The starting design is a nanobody, a single antibody domain, that sits against a helical face of its target, the cytotoxic translational repressor of a toxin-antitoxin stability system. All structures and effects described here come from prediction and may not reflect real binding. Residues are numbered sequentially along each chain, not by an antibody scheme.

Target sequence: MNKINWTSKATKQARKLDRPVRVAIVDAVEQLAEMPDCQNVKALTNHLYGYRLRVGNYRVLFDWDGSIKIVEIQEVRKRDERTY

Starting design: QVQLVETGGGLVQPGGSLKLSCAASGSISSLLRMGWYRQAPGKQRELVATMYRSGLIISEDSVKGRFTISRDNAKNTVYLQMNSLKPEDTAVYYCNAREPGGNGQEYWGQGTQVTVSS

Modelled complex:
């Protein structure tokens, strides 16, 4: 199981969301402990971050290091923003 | 499959304290999260506090500093310590739990009444 680490940036972005949306996002992020066996994840090419998790109208950008079993949550952004 | 039983509700004066307990019929360490929602008359059910198996907590801003969620995995129980209670905290408090997975089951208790009144 991977350890889930939240960056300060991602934490602040999530705390701005309405409570139901924040619960939905954290529910999905907590399941990334099962990487690489996860739904709604895509690997990103030519990008600052390695992966994107889709949660409704939001994207969670994260990095995963399978050798040390760490997932690092980098950003939480709404799809209609200039993000992936 | 998982049954949730709340205890600890009651009538209390403003400024008082109550501790709610929610016992689960199975291991809570395998659940994604357990926590508390509440519903006042004429209002929609709202999150009070929930704790993920990782230890992460999400709670309502209006209860921060007054309510503390905790758990005892050996007893398969989650608690809500409620301090400095106000009349606006009057509601039915529901225990809630969710299994991991995209299609994870969500469970609700029957609720326990909390009434804060002079």
């Amino acid at each position: 199981m991977n350890k889930i680490n939240w960056t300060s940036k991602a934490t602040k972005q999530a705390r701005k969301l309405d409570r139901p949306v924040r619960v939905a996002i954290v529910d999905a992020v907590e399941q990334l402990a099962e990487m690489p066996d996860c739904q709604n994840v895509k690997a990103l090419t030519n990008h600052l971050y390695g992966y994107r998790l889709r949660v409704g109208n939001y994207r969670v950008l994260f990095d995963w290091d399978g050798s040390i079993k760490i997932v690092e949550i980098q950003e939480v952004r709404k799809r209609d923003e200039r993000t992936y | 499959q998982v049954q949730l039983v709340e205890t600890g509700g009651g009538l209390v004066q403003p400024g008082g304290s109550l501790k709610l307990s929610c016992a689960a019929s199975g291991s809570i360490s395998s659940l994604l999260r357990m926590g508390w929602y509440r519903q006042a008359p004429g209002k929609q059910r709202e999150l009070v506090a929930t704790m993920y198996r990782s230890g992460l907590i999400i709670s309502e801003d209006s209860v921060k500093g007054r309510f503390t969620i905790s758990r005892d995995n050996a007893k398969n129980t989650v608690y809500l310590q409620m301090n400095s209670l106000k009349p606006e905290d009057t509601a039915v408090y529901y225990c809630n739990a969710r299994e991991p997975g995209g299609n994870g089951q969500e469970y609700w208790g029957q609720g326990t009444q909390v009434t804060v009144s002079s």

The target's Asp27 lies at the center of the site. The binder's Leu32 in CDR1 packs against it, Arg33 in CDR1 and Arg98 in CDR3 form salt bridges with it, and Tyr52 in CDR2 hydrogen bonds to it. CDR2 also covers the target's Val23 and Val26 and reaches its Glu30, while CDR3 meets its Gln31. In the binder's framework, Leu47 and Glu60 engage the target's Arg19, and Lys64 lies near the like charge of the target's Arg15. Each variant is made from, and compared with, the reference: the best design up to that point.

The first change is G101T in CDR3, where the glycine backbone hydrogen bonds to the target's Gln31. Predicted affinity declines from that of the reference. The variant has no reliable placement on the target. Threonine branches close to the backbone and may restrict a loop shape that glycine adopts easily.

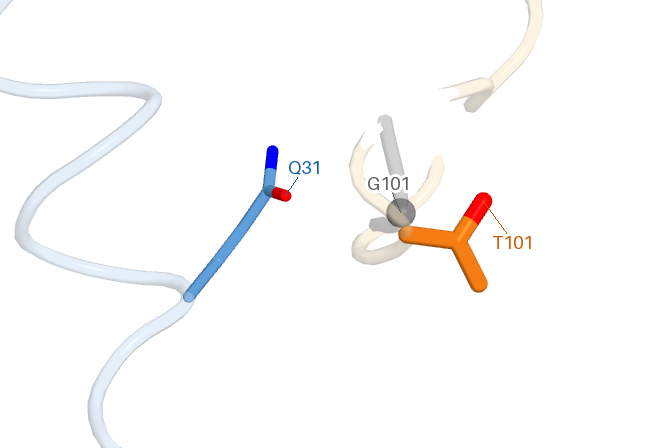
G101T beside the target's Gln31, with the old side chain in gray, the new one in orange and target residues in blue. These views use one predicted model apiece and draw its polar contacts as dashes; the text goes by what most predictions agree on, which may be fewer bonds.

R33P replaces the CDR1 arginine that packs against the target's Asp27 and pairs with its charge. In short, binding is likely worse. No dependable pose emerges. Proline removes the positive charge and constrains the backbone, and either effect could be responsible.

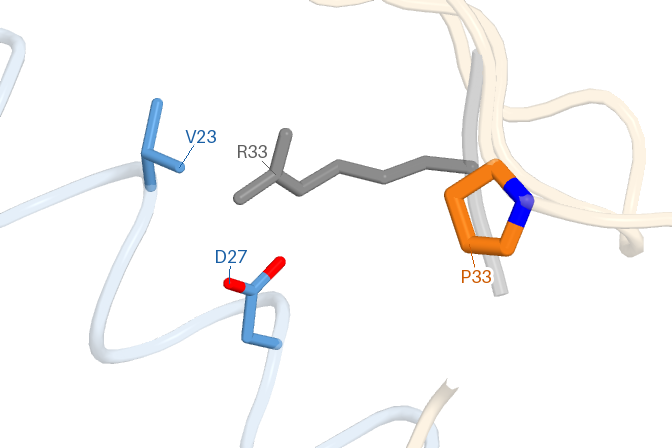
R33P laid onto the earlier design's pose, with the target's Val23 and Asp27.

L32Y puts an aromatic ring in place of the neighboring leucine, which also rests on the target's Asp27. With tyrosine there, predicted binding falls. Its contacts cannot be read with confidence, but the ring may fit poorly where a compact aliphatic group sat.

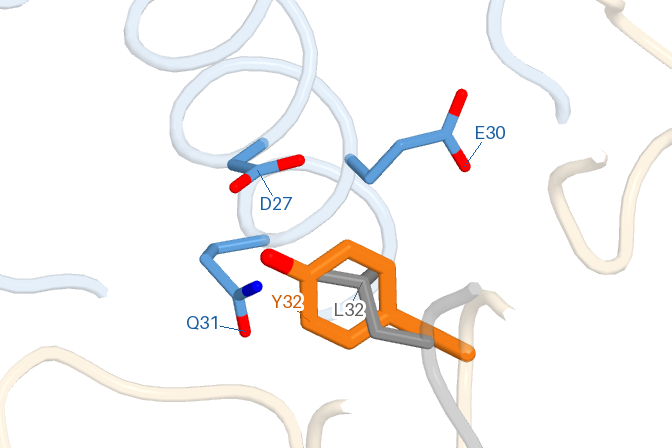
L32Y with the target's Asp27, Glu30 and Gln31.

L32Q exchanges the same leucine for a polar amide. When it is introduced into the reference, modelled binding declines. The pose is again uncertain. Glutamine is close to leucine in size, so shape or nonpolar character may matter as well as bulk.

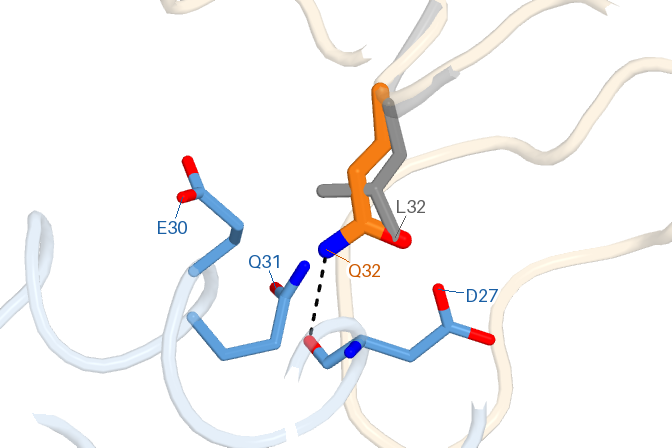
L32Q with the target's Asp27, Glu30 and Gln31.

R33K keeps a positive charge at the position that forms a salt bridge with the target's Asp27. Its computed affinity is below that of the reference, and the complex is poorly defined. Charge alone seems insufficient: arginine reaches farther than lysine, and its flat guanidinium group can meet both oxygens of a carboxylate.

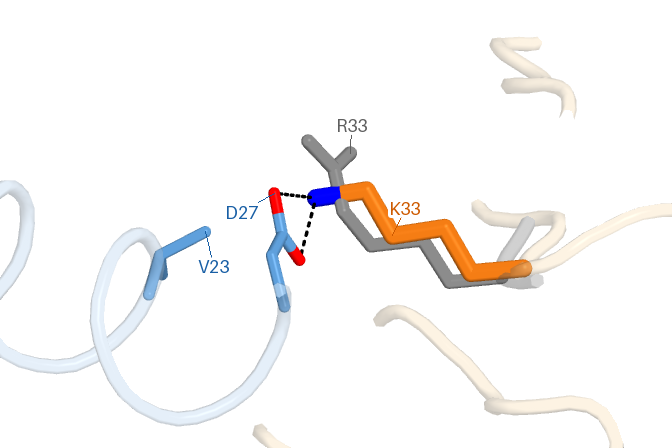
R33K with the target's Val23 and Asp27.

L32H substitutes a small polar ring for the leucine lying against the target's Asp27. The likely result is weaker binding. No arrangement is predicted with confidence. Histidine could in principle hydrogen bond to aspartate, but that possibility apparently does not make up for losing leucine's packing.

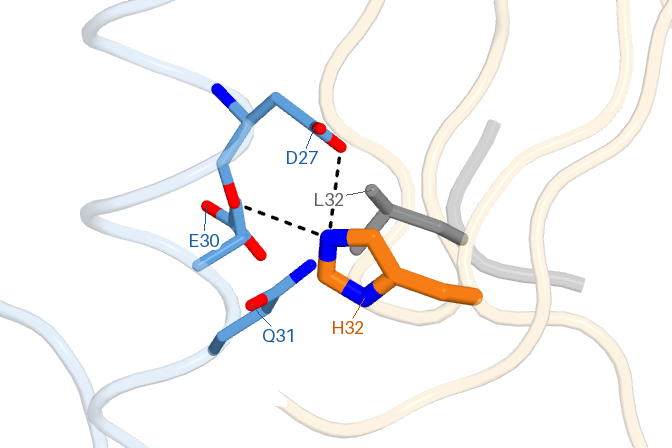
L32H with the target's Asp27, Glu30 and Gln31.

I58Y alters CDR2, where isoleucine packs against the target's Arg22, Val23 and Val26. With this change in place, expected binding falls. The variant finds no well-defined position, perhaps because a rigid ring cannot settle against the two valines as an aliphatic chain does.

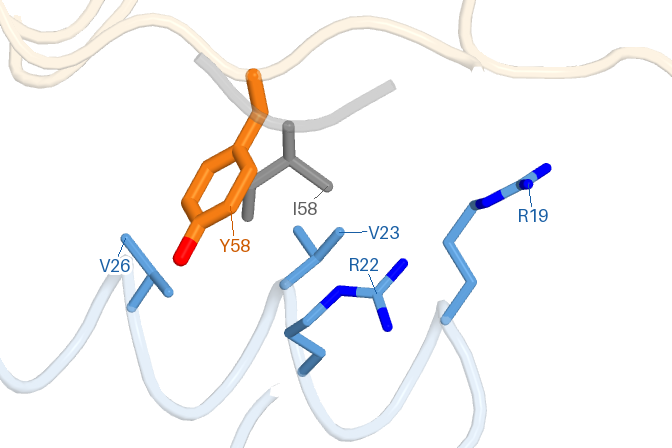
I58Y with the target's Arg19, Arg22, Val23 and Val26.

S54R places a long, positive side chain in CDR2, where serine hydrogen bonds to the target's Glu30. Introducing it lowers predicted binding and leaves the pose in doubt. Although the charges are complementary, arginine is probably too long to reproduce serine's short-range contact.

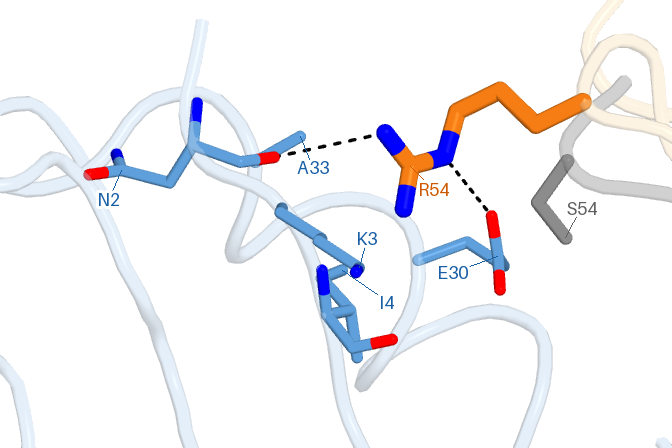
S54R with the target's Asn2, Lys3, Ile4, Glu30 and Ala33.

S54T retains the hydroxyl that serine offers to the target's Glu30 and adds a methyl group. Modelled affinity declines relative to the reference. No trustworthy contacts can be assigned. Even one extra methyl may crowd this position or turn the hydroxyl away from its partner.

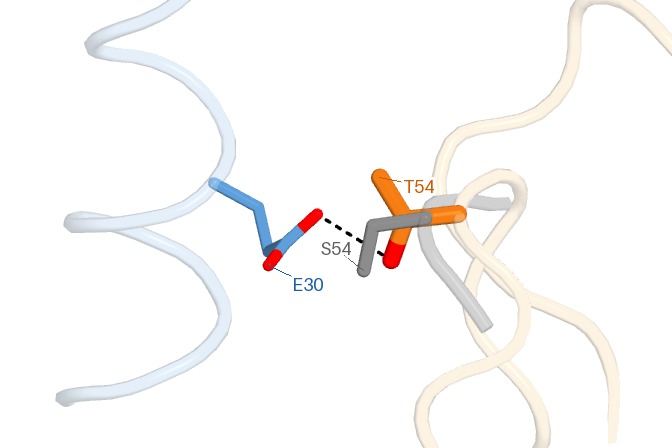
S54T with the target's Glu30.

R33Q replaces the arginine paired with the target's Asp27 by a neutral hydrogen bond donor. Put briefly, binding is likely poorer. The model cannot place this variant reliably. Together with proline and lysine, it suggests that the position needs both the charge and the geometry of arginine.

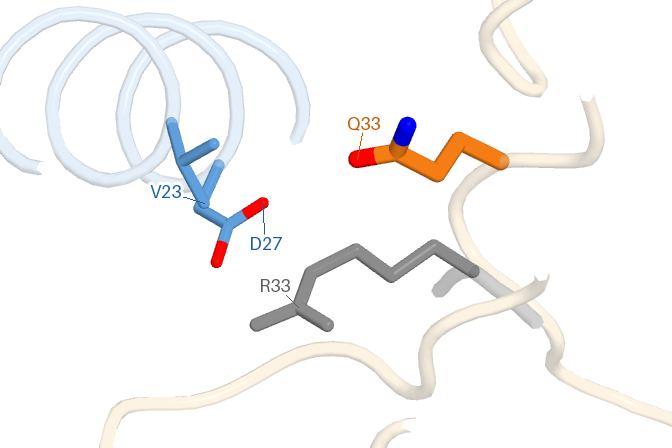
R33Q with the target's Val23 and Asp27.

S59W enlarges a CDR2 serine that only grazes the target's Arg19. With tryptophan in place, predicted binding rises, and this variant becomes the reference. The backbone of Trp59 now hydrogen bonds to the target's Arg19. The ring itself makes no evident contact with the target, so the benefit may be indirect, perhaps through the positioning of the backbone.

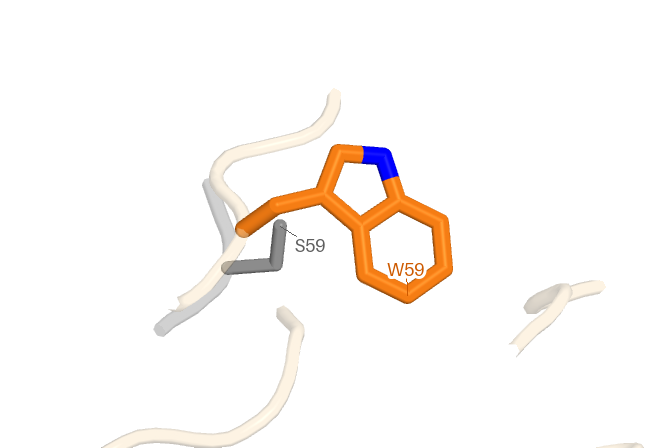
S59W, with no target residue close enough to be drawn.

L32R, made in the design that now carries Trp59, puts a positive charge in place of the leucine against the target's Asp27. Computed binding declines sharply, and no credible pose remains. An acidic neighbor does not guarantee a useful salt bridge. Every replacement tried here is more polar than leucine and differently shaped, which suggests that its nonpolar fit is what counts.

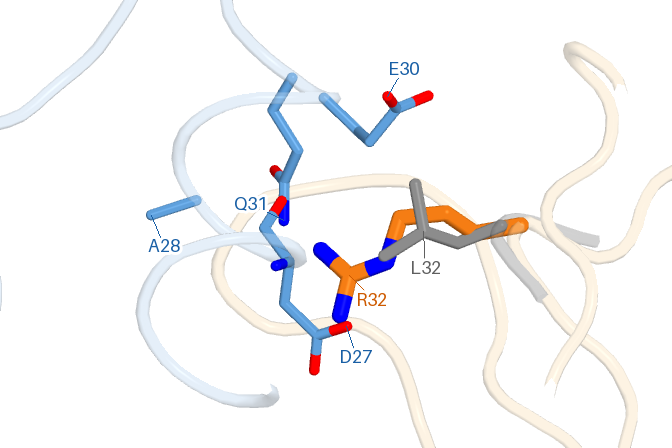
L32R laid onto the earlier design's pose, with the target's Asp27, Ala28, Glu30 and Gln31.

S54Y moves the hydroxyl of the serine bonded to the target's Glu30 out to the end of a ring. Predicted affinity drops far below that of the reference. The placement is unreliable, but the result is consistent with a position that accepts only a short side chain.

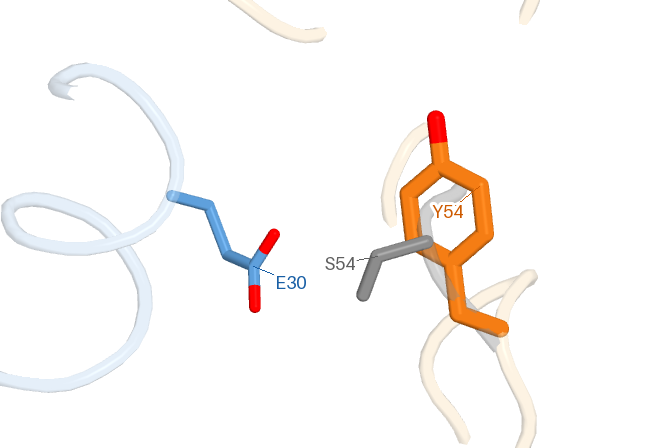
S54Y with the target's Glu30.

S54T is now tested alongside Trp59, again replacing the serine that hydrogen bonds to the target's Glu30. Binding is likely much worse, and the pose is once more unresolved. The wider gap may simply reflect the higher standard set by the new reference. In both backgrounds, serine is preferred to its close relative.

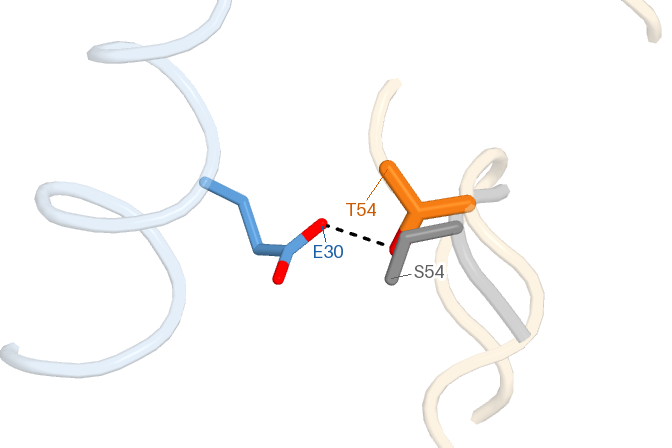
S54T in the Trp59 background, with the target's Glu30.

I58L shifts the branch point of the isoleucine that, in the current reference, packs against the target's Val23 and Val26. With leucine in place, modelled binding rises, and the change is carried forward with S59W. Leu58 touches the same valines. Elsewhere, the binder's Tyr52 loses its hydrogen bond to the backbone of the target's Val23, and the binder's Asp61 loses a salt bridge with the target's Arg19. The contacts therefore do not explain the gain, though leucine may fit the valines more comfortably.

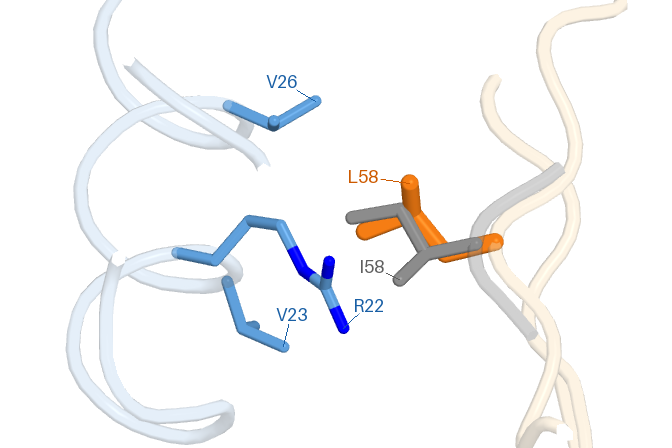
I58L with the target's Arg22, Val23 and Val26.

L58F replaces that leucine, on the target's Val23 and Val26, with a nonpolar ring. When it enters the reference, expected binding declines steeply, and the model settles on no clear pose. Phenylalanine and tyrosine both fare poorly here, which points to the ring's size or shape as the difficulty, more than to tyrosine's hydroxyl.

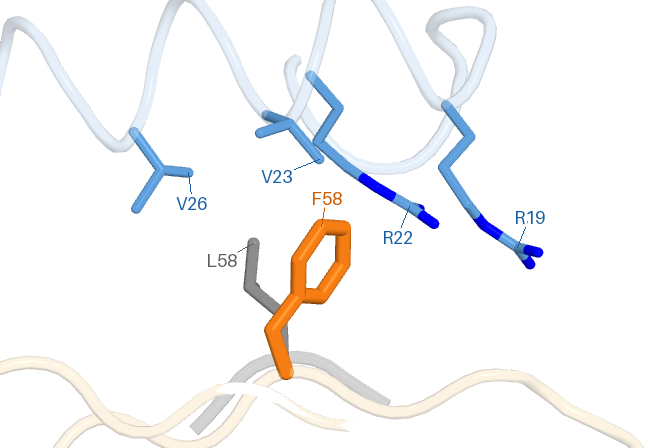
L58F with the target's Arg19, Arg22, Val23 and Val26.

Y52F removes the hydroxyl from the CDR2 tyrosine that packs against the target's Val26, Asp27 and Glu30 and hydrogen bonds to Asp27. Computed affinity shows a large decline from the reference. The binder adopts a different pose, with Phe52 against the target's Ile68, Ile70 and Glu72. The hydroxyl probably helps anchor the binder at Asp27, whereas a bare ring can settle on another hydrophobic patch.

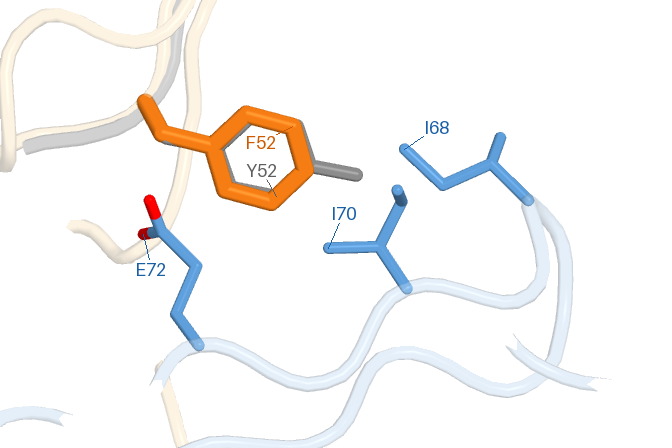
Y52F with the target's Ile68, Ile70 and Glu72, the old binder laid onto the new pose.

G102Y adds a large side chain to CDR3, where glycine in the current reference makes only marginal contact with the target's Gln31 and Gln39. In short, binding is likely better, and the change is kept. Tyr102 packs against Gln39 and Asn40 in a target loop. Its broad ring can lie against their amide side chains and probably extends the interface onto surface that glycine could not cover.

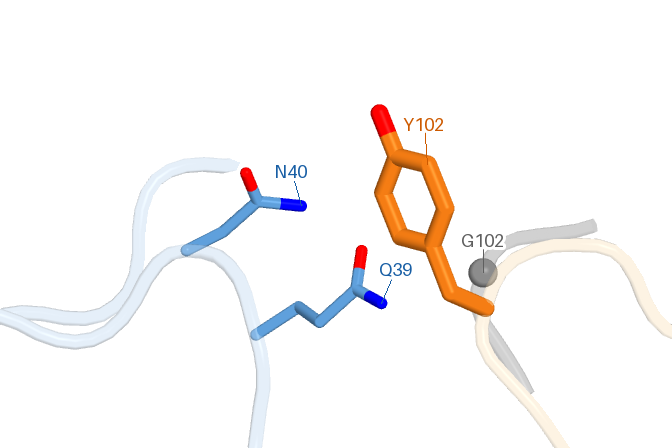
G102Y with the target's Gln39 and Asn40.

The best design overall carries I58L+S59W+G102Y. It is predicted to bind far better than the starting design, although confidence in its interface is only moderate.

Final design: QVQLVETGGGLVQPGGSLKLSCAASGSISSLLRMGWYRQAPGKQRELVATMYRSGLILWEDSVKGRFTISRDNAKNTVYLQMNSLKPEDTAVYYCNAREPGYNGQEYWGQGTQVTVSS

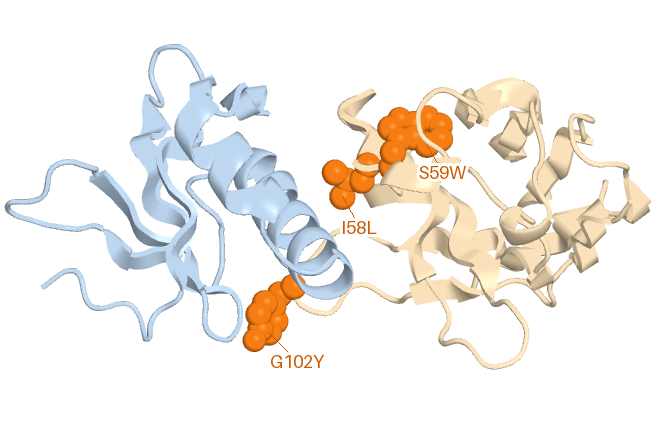
The whole final complex, with the target in pale blue, the binder in pale orange and the side chains that differ from the start as orange spheres.

The predictions favor a binder built around the target's Asp27, with Arg33 and Arg98 supplying salt bridges, Tyr52 a hydrogen bond and Leu32 compact nonpolar packing. Beside this core, the target's Glu30 is best met by a small serine at binder position 54, its Gln31 by the backbone of Gly101, and its Val23 and Val26 by leucine at position 58. Tyrosine at 102 adds packing on the target's Gln39 and Asn40. Tryptophan at 59 is also favored, though it has no clear contact in the final model. The binder's Arg53 and Glu60 pair with the target's Glu34 and Arg19, respectively, but these positions, like Arg98, remain untested.

The same predictions argue against polar or aromatic side chains at binder position 32, rings at 58, anything larger than serine at 54 and threonine at 101. They also disfavor even the conservative loss of arginine at 33 or of the hydroxyl at 52. On this target, the modelled gains come from a subtle change of shape on the hydrophobic patch and from larger residues at lightly engaged edges, with the polar core left in place.